# Side-chain swaps in a minibinder against a Clostridium cupin domain protein

The target was a cupin domain protein from Clostridium.

Target sequence: MEREKINLFEKTDSVKNLVVKNDSFMSIYLNCKVGEGLPNHTHKKMAQLLVFEGKLKVEFEDGGKYELLPGELLSFDSRVMHNVVALEPTKALVTVGL

Starting binder sequence: SEEELVKEVKAALKKFGISEERAEKIIKVFKKDMGFEEETVLEAVNDPDLMKGKLDILDLIVDNQ

Here is the predicted structure of the unmutated complex.
Amino acid sequence: MEREKINLFEKTDSVKNLVVKNDSFMSIYLNCKVGEGLPNHTHKKMAQLLVFEGKLKVEFEDGGKYELLPGELLSFDSRVMHNVVALEPTKALVTVGL
Amino acid sequence: SEEELVKEVKAALKKFGISEERAEKIIKVFKKDMGFEEETVLEAVNDPDLMKGKLDILDLIVDNQ
């Protein structure tokens, strides 16, 4: 109840998989084909995006552009409008504060 | 007022073909998890692409409750 072990890579049914949600944060596992991801959006707190496999492009409305490879993590303010697009088949985790 | 903001979000959700019942669930999550300040709400209701992106996340949360 206070602890939960989750195997992300077993989540193969959806592009977006809500794997953790509590009062402090939520985490969404992304299992993307090329071109899939998260459309332009905002949230209310800080976020981080970690890539396990593939290549992920993140674009911010302020002009920031980042490409993330396996092992790379981007920490950012989710209140700045952004989108996320897979440039290769990609496995990644987004965690955002609540 | 919050009542006016709720009305505006409901109108936007109706444009996406969302039922009244589901819209109420979405608005509850919107308030809790995305913030319900006037600036935040008006930005979303006036930009259909932003609203669609927020709905992508909101639907995921609602469907996993």

All structures and binding effects here are model predictions, and experiments might show otherwise.

## Trial 1: p.Asp33Leu, p.Gly35Gln, p.Asp56Glu

Introducing these swaps into the starting binder lowered its predicted affinity. They removed a charge from helix 2, replaced a flexible loop glycine and lengthened an acid on helix 4. Neither design could be placed reliably on the target, so contacts offered no explanation.

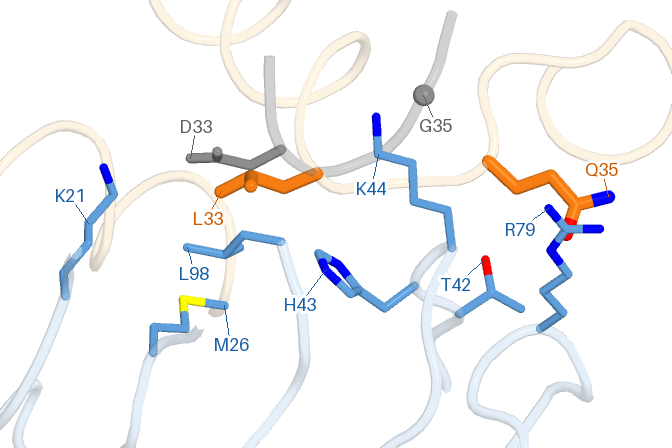
Binder swaps p.Asp33Leu and p.Gly35Gln, with old side chains gray, new ones orange, and target residues including Lys21, His43 and Lys44 blue. Throughout, dashed lines are the polar contacts of just the one model drawn; the discussion ignores those that don't recur across predictions.

## Trial 2: p.Asp33Glu, p.Asp56Ser, p.Leu60Val

This variant's predicted affinity decreased. A longer acid on helix 2 and smaller side chains on helix 4 still left the binding mode uncertain, with no contacts to interpret. The starting design remained the parent, the best so far and the base for further swaps.

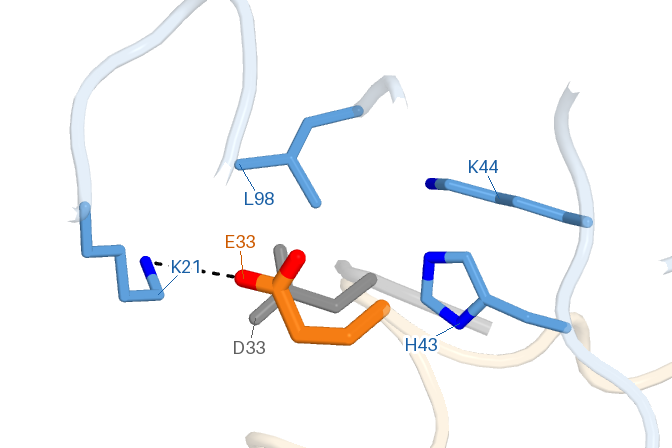
Binder swap p.Asp33Glu with target Lys21, His43, Lys44 and Leu98.

## Trial 3: p.Met34Trp, p.Glu43Lys, p.Lys54Gln

When these swaps were modeled, the complex was greatly stabilized, and the variant became the parent. A well-defined interface emerged. On binder helix 2, Trp34 lay against target His43 and hydrogen-bonded to the backbone of target Thr42. On helix 4, Gln54 rested on target His41 and bonded to both the backbone and side chain of Thr42. On helix 3, Lys43 formed a salt bridge with target Glu61, which the old glutamate might have repelled. Each swap made chemical sense, but none could be credited alone.

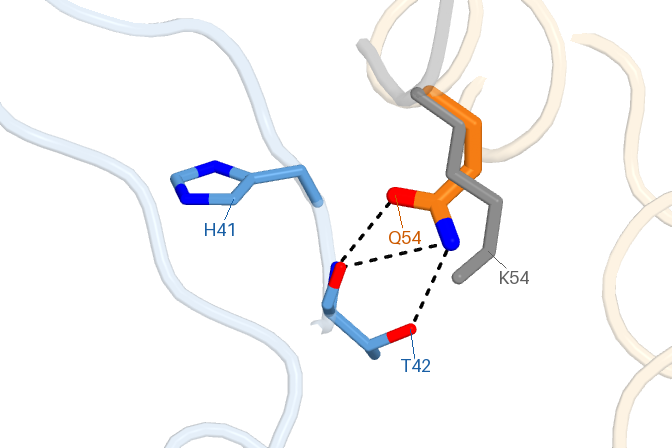
Binder swap p.Lys54Gln with target His41 and Thr42.

## Trial 4: p.Val29Ala, p.Trp34Phe, p.Gln54Tyr, p.Asp56Ser

Introducing this set lowered the binder's predicted affinity. Its Phe34 still met target His43 but, lacking tryptophan's ring NH, lost the bond to target Thr42. Binder Ser56 gave up the salt bridge to target Lys16, while Tyr54 preserved glutamine's hydrogen bonds and position 29 stayed off the interface. Links from binder Lys43 to target Glu61 and binder Asp49 to target Asn40 also vanished, suggesting a cumulative loss of polar pairing.

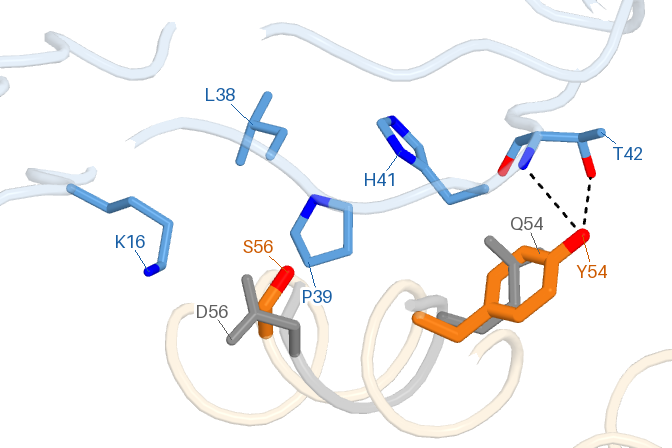
Binder swaps p.Gln54Tyr and p.Asp56Ser with target Lys16, Pro39, His41 and Thr42.

## Trial 5: p.Gly35Gln, p.Leu50Trp

This variant's computed affinity fell sharply. Binder Gln35 reached target Lys44, and Trp50 on helix 4 traded leucine's contact with target His41 for a hydrogen bond to target Thr42. Meanwhile, binder Gln54 lost its bond to the Thr42 side chain, and binder Lys43 and Asp49 lost their polar partners. The bulky indole may have displaced interactions worth more than those it added.

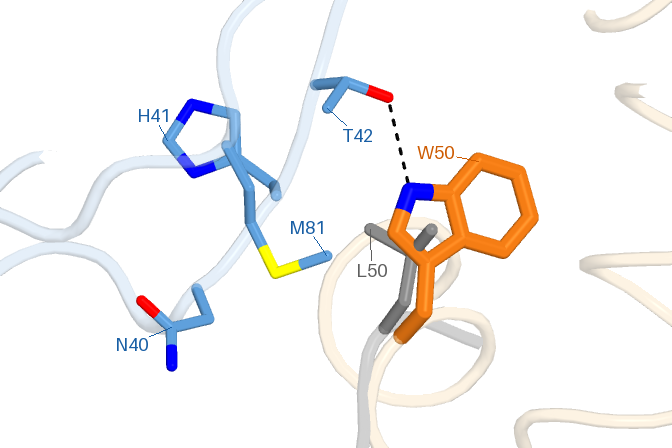
Binder swap p.Leu50Trp with target Asn40, His41, Thr42 and Met81.

## Trial 6: p.Asp33Gln, p.Asp49Glu

When this pair was modeled, the complex was strongly destabilized and no longer had a dependable arrangement. In the parent, Asp33 had formed a salt bridge with target Lys21 and touched target Leu98, while Asp49 had hydrogen-bonded to target Asn40. Although both swaps looked mild, charge at the first position or reach at the second probably mattered.

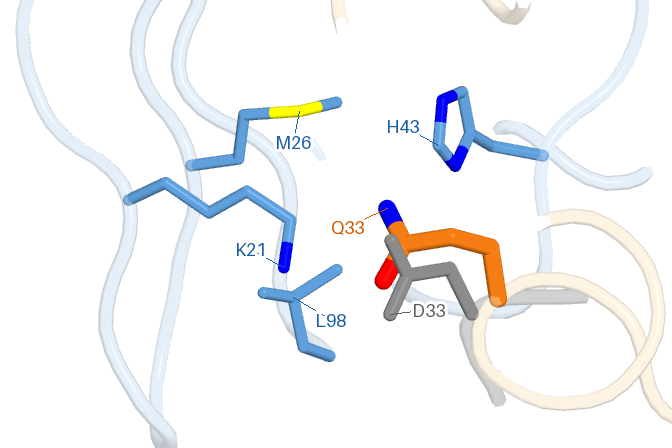
Binder swap p.Asp33Gln with target Lys21, Met26, His43 and Leu98.

## Trial 7: p.Lys32Leu, p.Leu50His, p.Asp56Tyr

Introducing these swaps greatly lowered predicted affinity. Binder Leu32 removed a positive charge near target Lys21, and His50 added a hydrogen bond to target Thr42, both apparently helpful. However, binder Tyr56 lay against target Lys16 without the former salt bridge. Losing that pairing, or putting a polar ring in leucine's place beside target Met81, may have outweighed the gains.

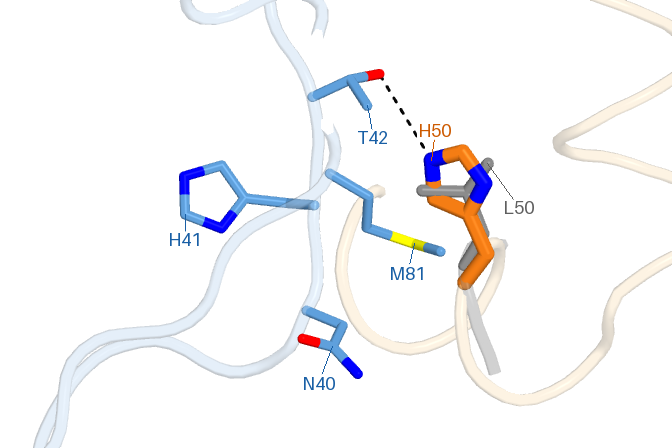
Binder swap p.Leu50His with target Asn40, His41, Thr42 and Met81.

## Trial 8: p.Asp49Gly, p.Gly53Phe, p.Ile57Thr, p.Ile61Leu

This variant's expected affinity dropped steeply, and its placement became uncertain. All the swaps fell on binder helix 4. The parent's Gly53 had just grazed target Pro39, Asn40 and His41, perhaps leaving too little room for phenylalanine. The set also removed the side chain that bonded to Asn40 and made binder position 57, beside His41, smaller and more polar.

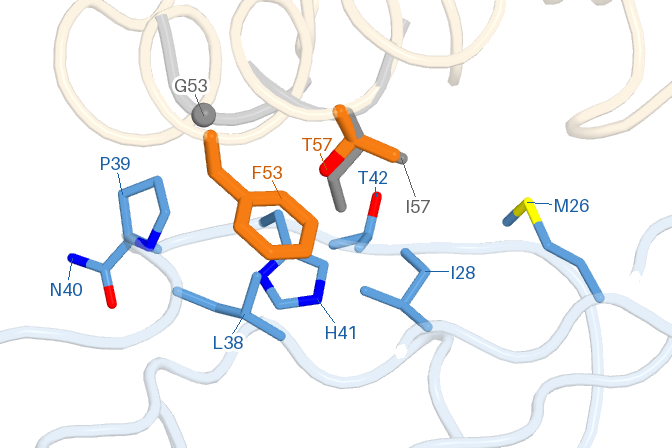
Binder swaps p.Gly53Phe and p.Ile57Thr, overlaid on the parent's pose, with target residues including Pro39, Asn40 and His41.

## Trial 9: p.Trp34His, p.Asp47Phe, p.Gly53Ser, p.Gln54Thr

When these swaps were modeled, the complex was severely destabilized, leaving no trustworthy binding geometry. Binder Asp47 and Gly53 had made only glancing contacts, but Trp34 and Gln54 had both held the backbone of target Thr42. Histidine and threonine can donate hydrogen bonds too, but may have been too short to do so here.

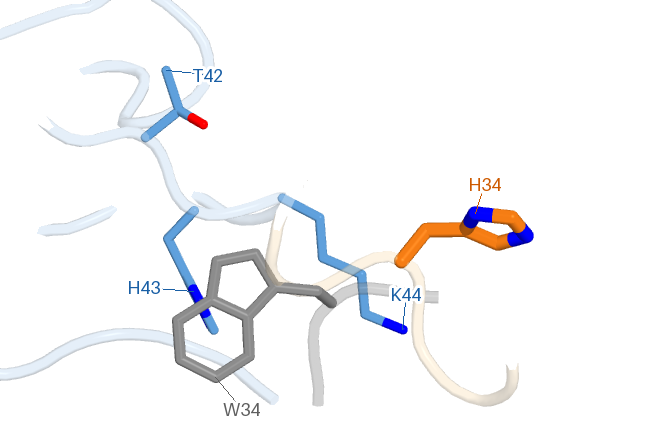
Binder swap p.Trp34His with target Thr42, His43 and Lys44.

## Trial 10: p.Ala12Val, p.Thr40Tyr, p.Ile57Leu, p.Ile61Val

Introducing this set raised predicted affinity, and the variant became the parent. On binder helix 3, Tyr40 reached a surface that threonine had not, bonding to target Thr42 and resting against target His43. Binder Leu57 kept target His41 and added Lys16, while binder Val61 retained target Lys21 and Met26. Binder Trp34 now also met Met26, and Val12 on helix 1 stayed outside the interface. Broader packing plausibly explained the gain, though no swap was tested alone.

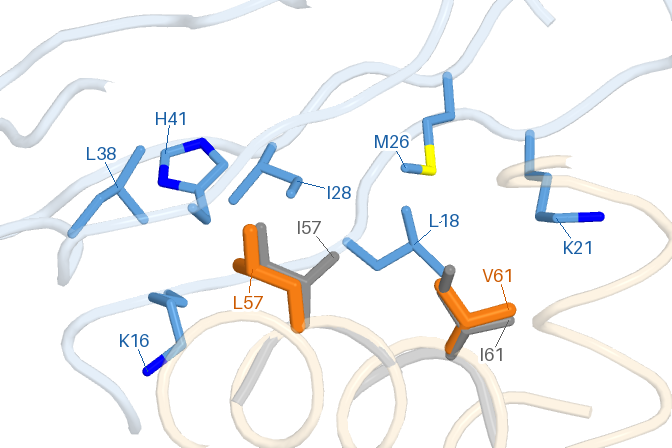
Binder swaps p.Ile57Leu and p.Ile61Val with target residues including Lys16, Lys21, Met26 and His41.

## Trial 11: p.Asp56Asn, p.Val61Pro

This variant's predicted affinity decreased greatly, and the binder had no clear seat on the target. Asparagine lacked the charge that had paired binder position 56 with target Lys16. Proline, which has no backbone NH to donate, may also have distorted helix 4 where it met target Lys21 and Met26.

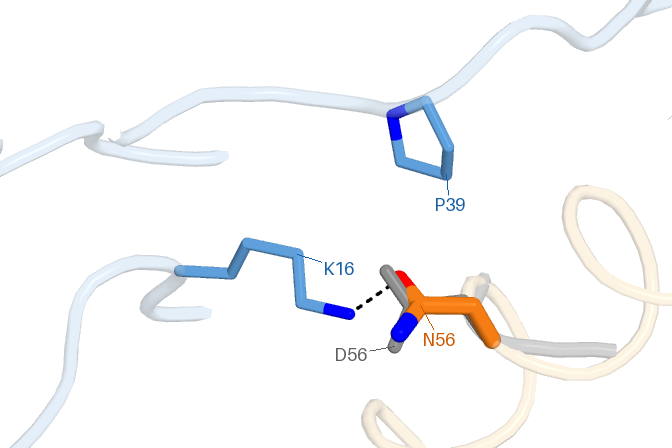
Binder swap p.Asp56Asn with target Lys16 and Pro39.

## Trial 12: p.Asp33Ala, p.Tyr40His, p.Leu57Gln

When these swaps were modeled, the complex was strongly destabilized and its geometry became unreliable. Binder Ala33 could not form a salt bridge with target Lys21, His40 lacked tyrosine's reach toward target Thr42, and Gln57 put an amide where leucine had met target Lys16 and His41. Any of these could have contributed.

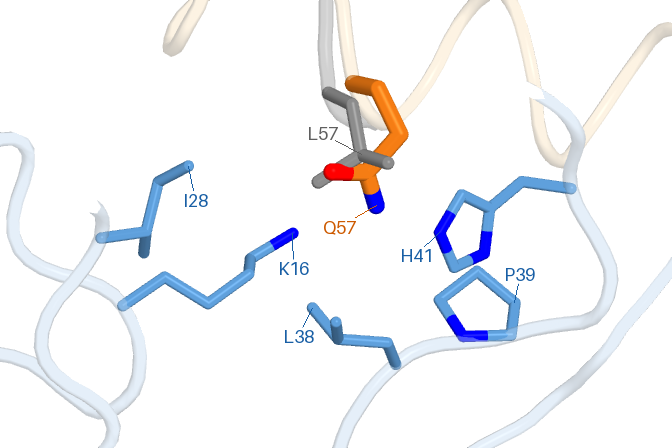
Binder swap p.Leu57Gln with target residues including Lys16, Leu38 and His41.

## Trial 13: p.Asp33Glu, p.Leu57Met, p.Leu60Ile

Introducing these swaps lowered computed affinity. Binder Glu33 kept the salt bridge to target Lys21 but lost touch with target Leu98. Binder Met57 exchanged target Lys16 for Leu38, while binder Ile60 added Lys16 to its contacts with target Leu18 and Ile28. Binder Asp49 and Asp56 lost their polar links to target Asn40 and Lys16, suggesting that even conservative swaps could disturb their neighbors.

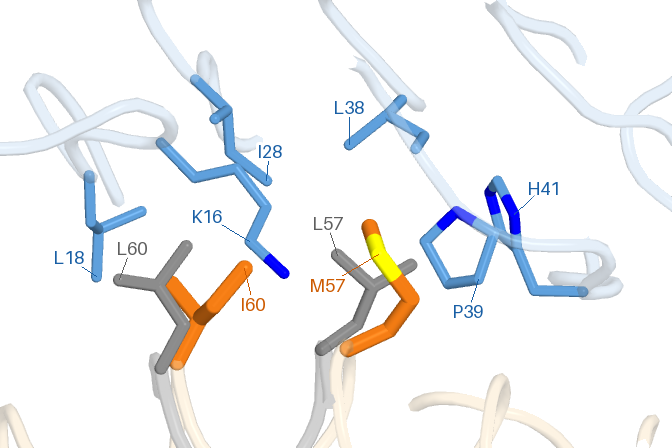
Binder swaps p.Leu57Met and p.Leu60Ile with target Lys16, Leu18, Ile28, Leu38 and His41.

## Trial 14: p.Phe30Trp, p.Asp56Glu

This variant's predicted affinity increased, making it the new parent. Binder Glu56 preserved the salt bridge to target Lys16 and the contact with target Pro39, and its longer chain also lay along that lysine. Binder Trp30 made no lasting target contact, though it might have altered packing around helix 2. Binder Tyr40 left its bond with target Thr42 and settled against target Arg79. These modest shifts did not reveal which swap helped.

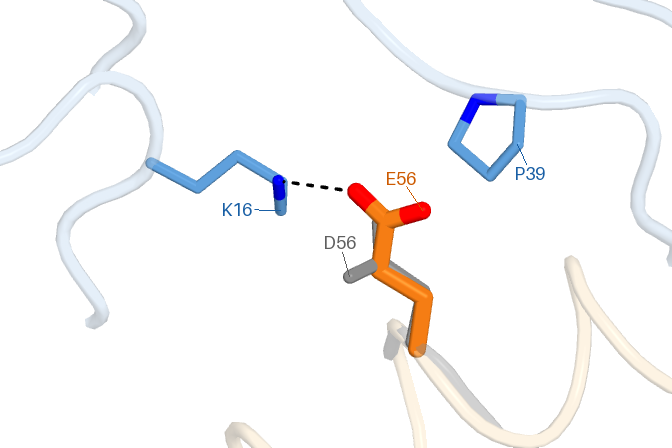
Binder swap p.Asp56Glu with target Lys16 and Pro39.

## Trial 15: p.Trp34Met, p.Tyr40Leu, p.Glu56Asp, p.Leu57Asn

When this set was modeled, the complex was greatly destabilized. Binder Met34 kept target His43 and gained a backbone bond to target Lys44, but lost tryptophan's hold on target Met26 and Thr42. Binder Asn57 no longer met target Lys16, and binder Asp49 released target Asn40. Since the binder's Leu40 and Asp56 retained their main partners, positions 34 and 57 seemed the likelier causes.

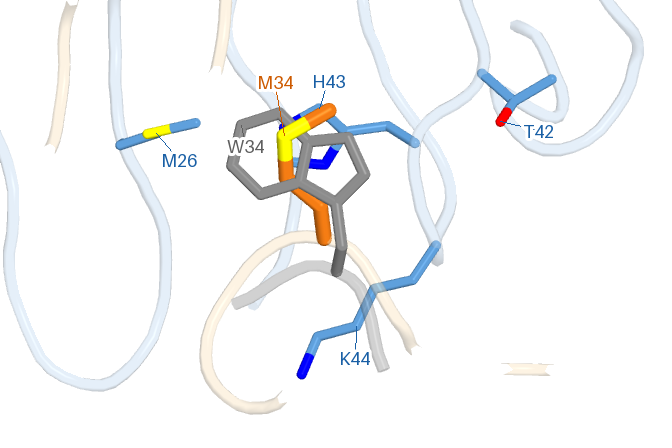
Binder swap p.Trp34Met with target Met26, Thr42, His43 and Lys44.

## Trial 16: p.Glu8Leu, p.Asp47Asn, p.Glu56Asp

Introducing these swaps kept predicted affinity about the same, and the parent was retained. Binder Leu8 on helix 1 lay outside the interface, and the loop residue Asn47 only brushed target Met81. Binder Asp56 still paired with target Lys16, suggesting that charge mattered more than length there.

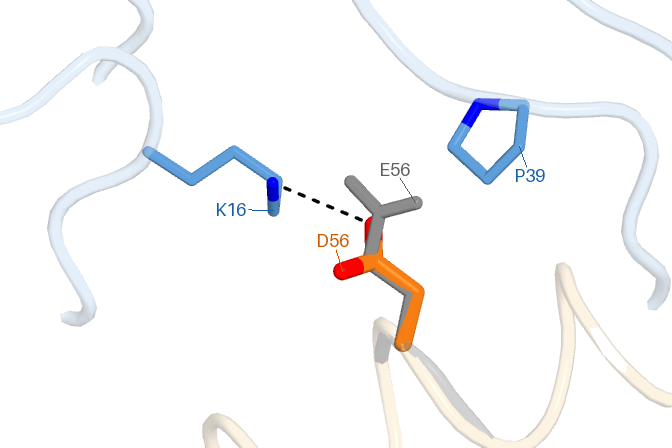
Binder swap p.Glu56Asp with target Lys16 and Pro39.

## Trial 17: p.Leu13Phe, p.Glu56Asp

This variant's predicted affinity was essentially maintained, so the parent stayed. Binder Phe13 on helix 1 made no persistent target contact, and Asp56 again engaged target Lys16 and Pro39. This tolerance for aspartate hinted that Trp30 had contributed in trial 14, although the accompanying swaps left that unproven.

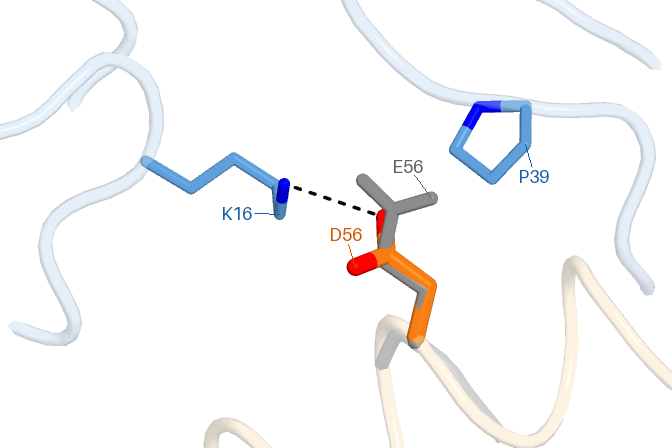
Binder swap p.Glu56Asp with target Lys16 and Pro39.

## Trial 18: p.Tyr40Val, p.Gln54Tyr, p.Val61Ile

When these swaps were modeled, the complex was strongly destabilized. Binder Val40 lost tyrosine's contact with target Arg79, while Ile61 kept valine's partners. Binder Tyr54 still bonded to target Thr42, but as in trial 4, binder Asp49 lost target Asn40 and binder Leu50 moved from target His41 to Asn40. That repetition suggested that the larger ring at position 54 shifted the neighboring contacts.

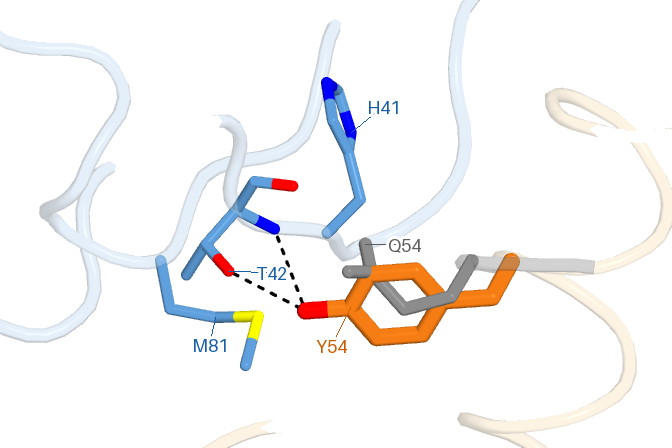
Binder swap p.Gln54Tyr with target His41, Thr42 and Met81.

## The final design

The best design came from trial 14 and was predicted to bind far better than the start, with a confidently modeled interface. It carried p.Ala12Val, p.Phe30Trp, p.Met34Trp, p.Thr40Tyr, p.Glu43Lys, p.Lys54Gln, p.Asp56Glu, p.Ile57Leu and p.Ile61Val.

Final binder sequence: SEEELVKEVKAVLKKFGISEERAEKIIKVWKKDWGFEEEYVLKAVNDPDLMKGQLELLDLVVDNQ

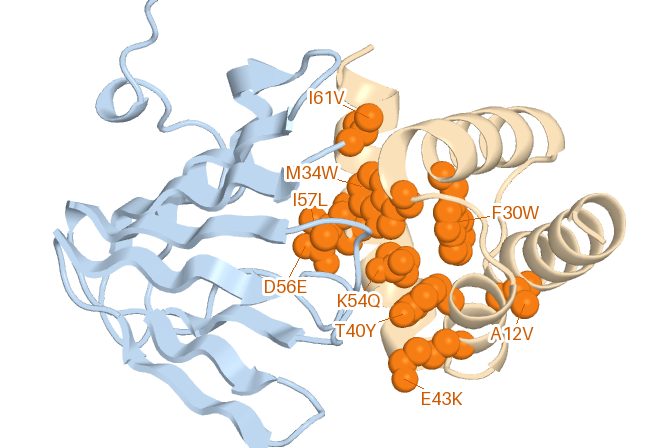
The final complex, with the target pale blue, the binder pale orange, and side chains that differ from the start as orange spheres.

## What this target wants from a binder

The predictions favored a binder that gripped the target loop from Pro39 to Lys44. Binder Trp34 and Gln54 combined packing with hydrogen bonds to the backbone of target Thr42, while binder Asp49 held target Asn40. Around these, the favored charges complemented the target: aspartate at binder position 33 for target Lys21, lysine at 43 for target Glu61, and either acid at 56 for target Lys16.

Along binder helix 4, the predictions favored aliphatic side chains: Leu50 and Leu57 against target His41, and Leu60 and Val61 against the target strands bearing Leu18, Lys21, Met26 and Ile28. Tyrosine at binder position 40 extended the interface to target Arg79.

Predicted binding suffered in variants that neutralized binder positions 33 or 56, replaced Asp49, shrank Trp34, enlarged Gly53, put rings at 50 or 54, made 57 polar or placed proline in helix 4. Because the swaps always came in groups, each of these preferences remained an inference. More broadly, the predictions favored adding contacts only while the existing salt bridges and core hydrogen bonds survived.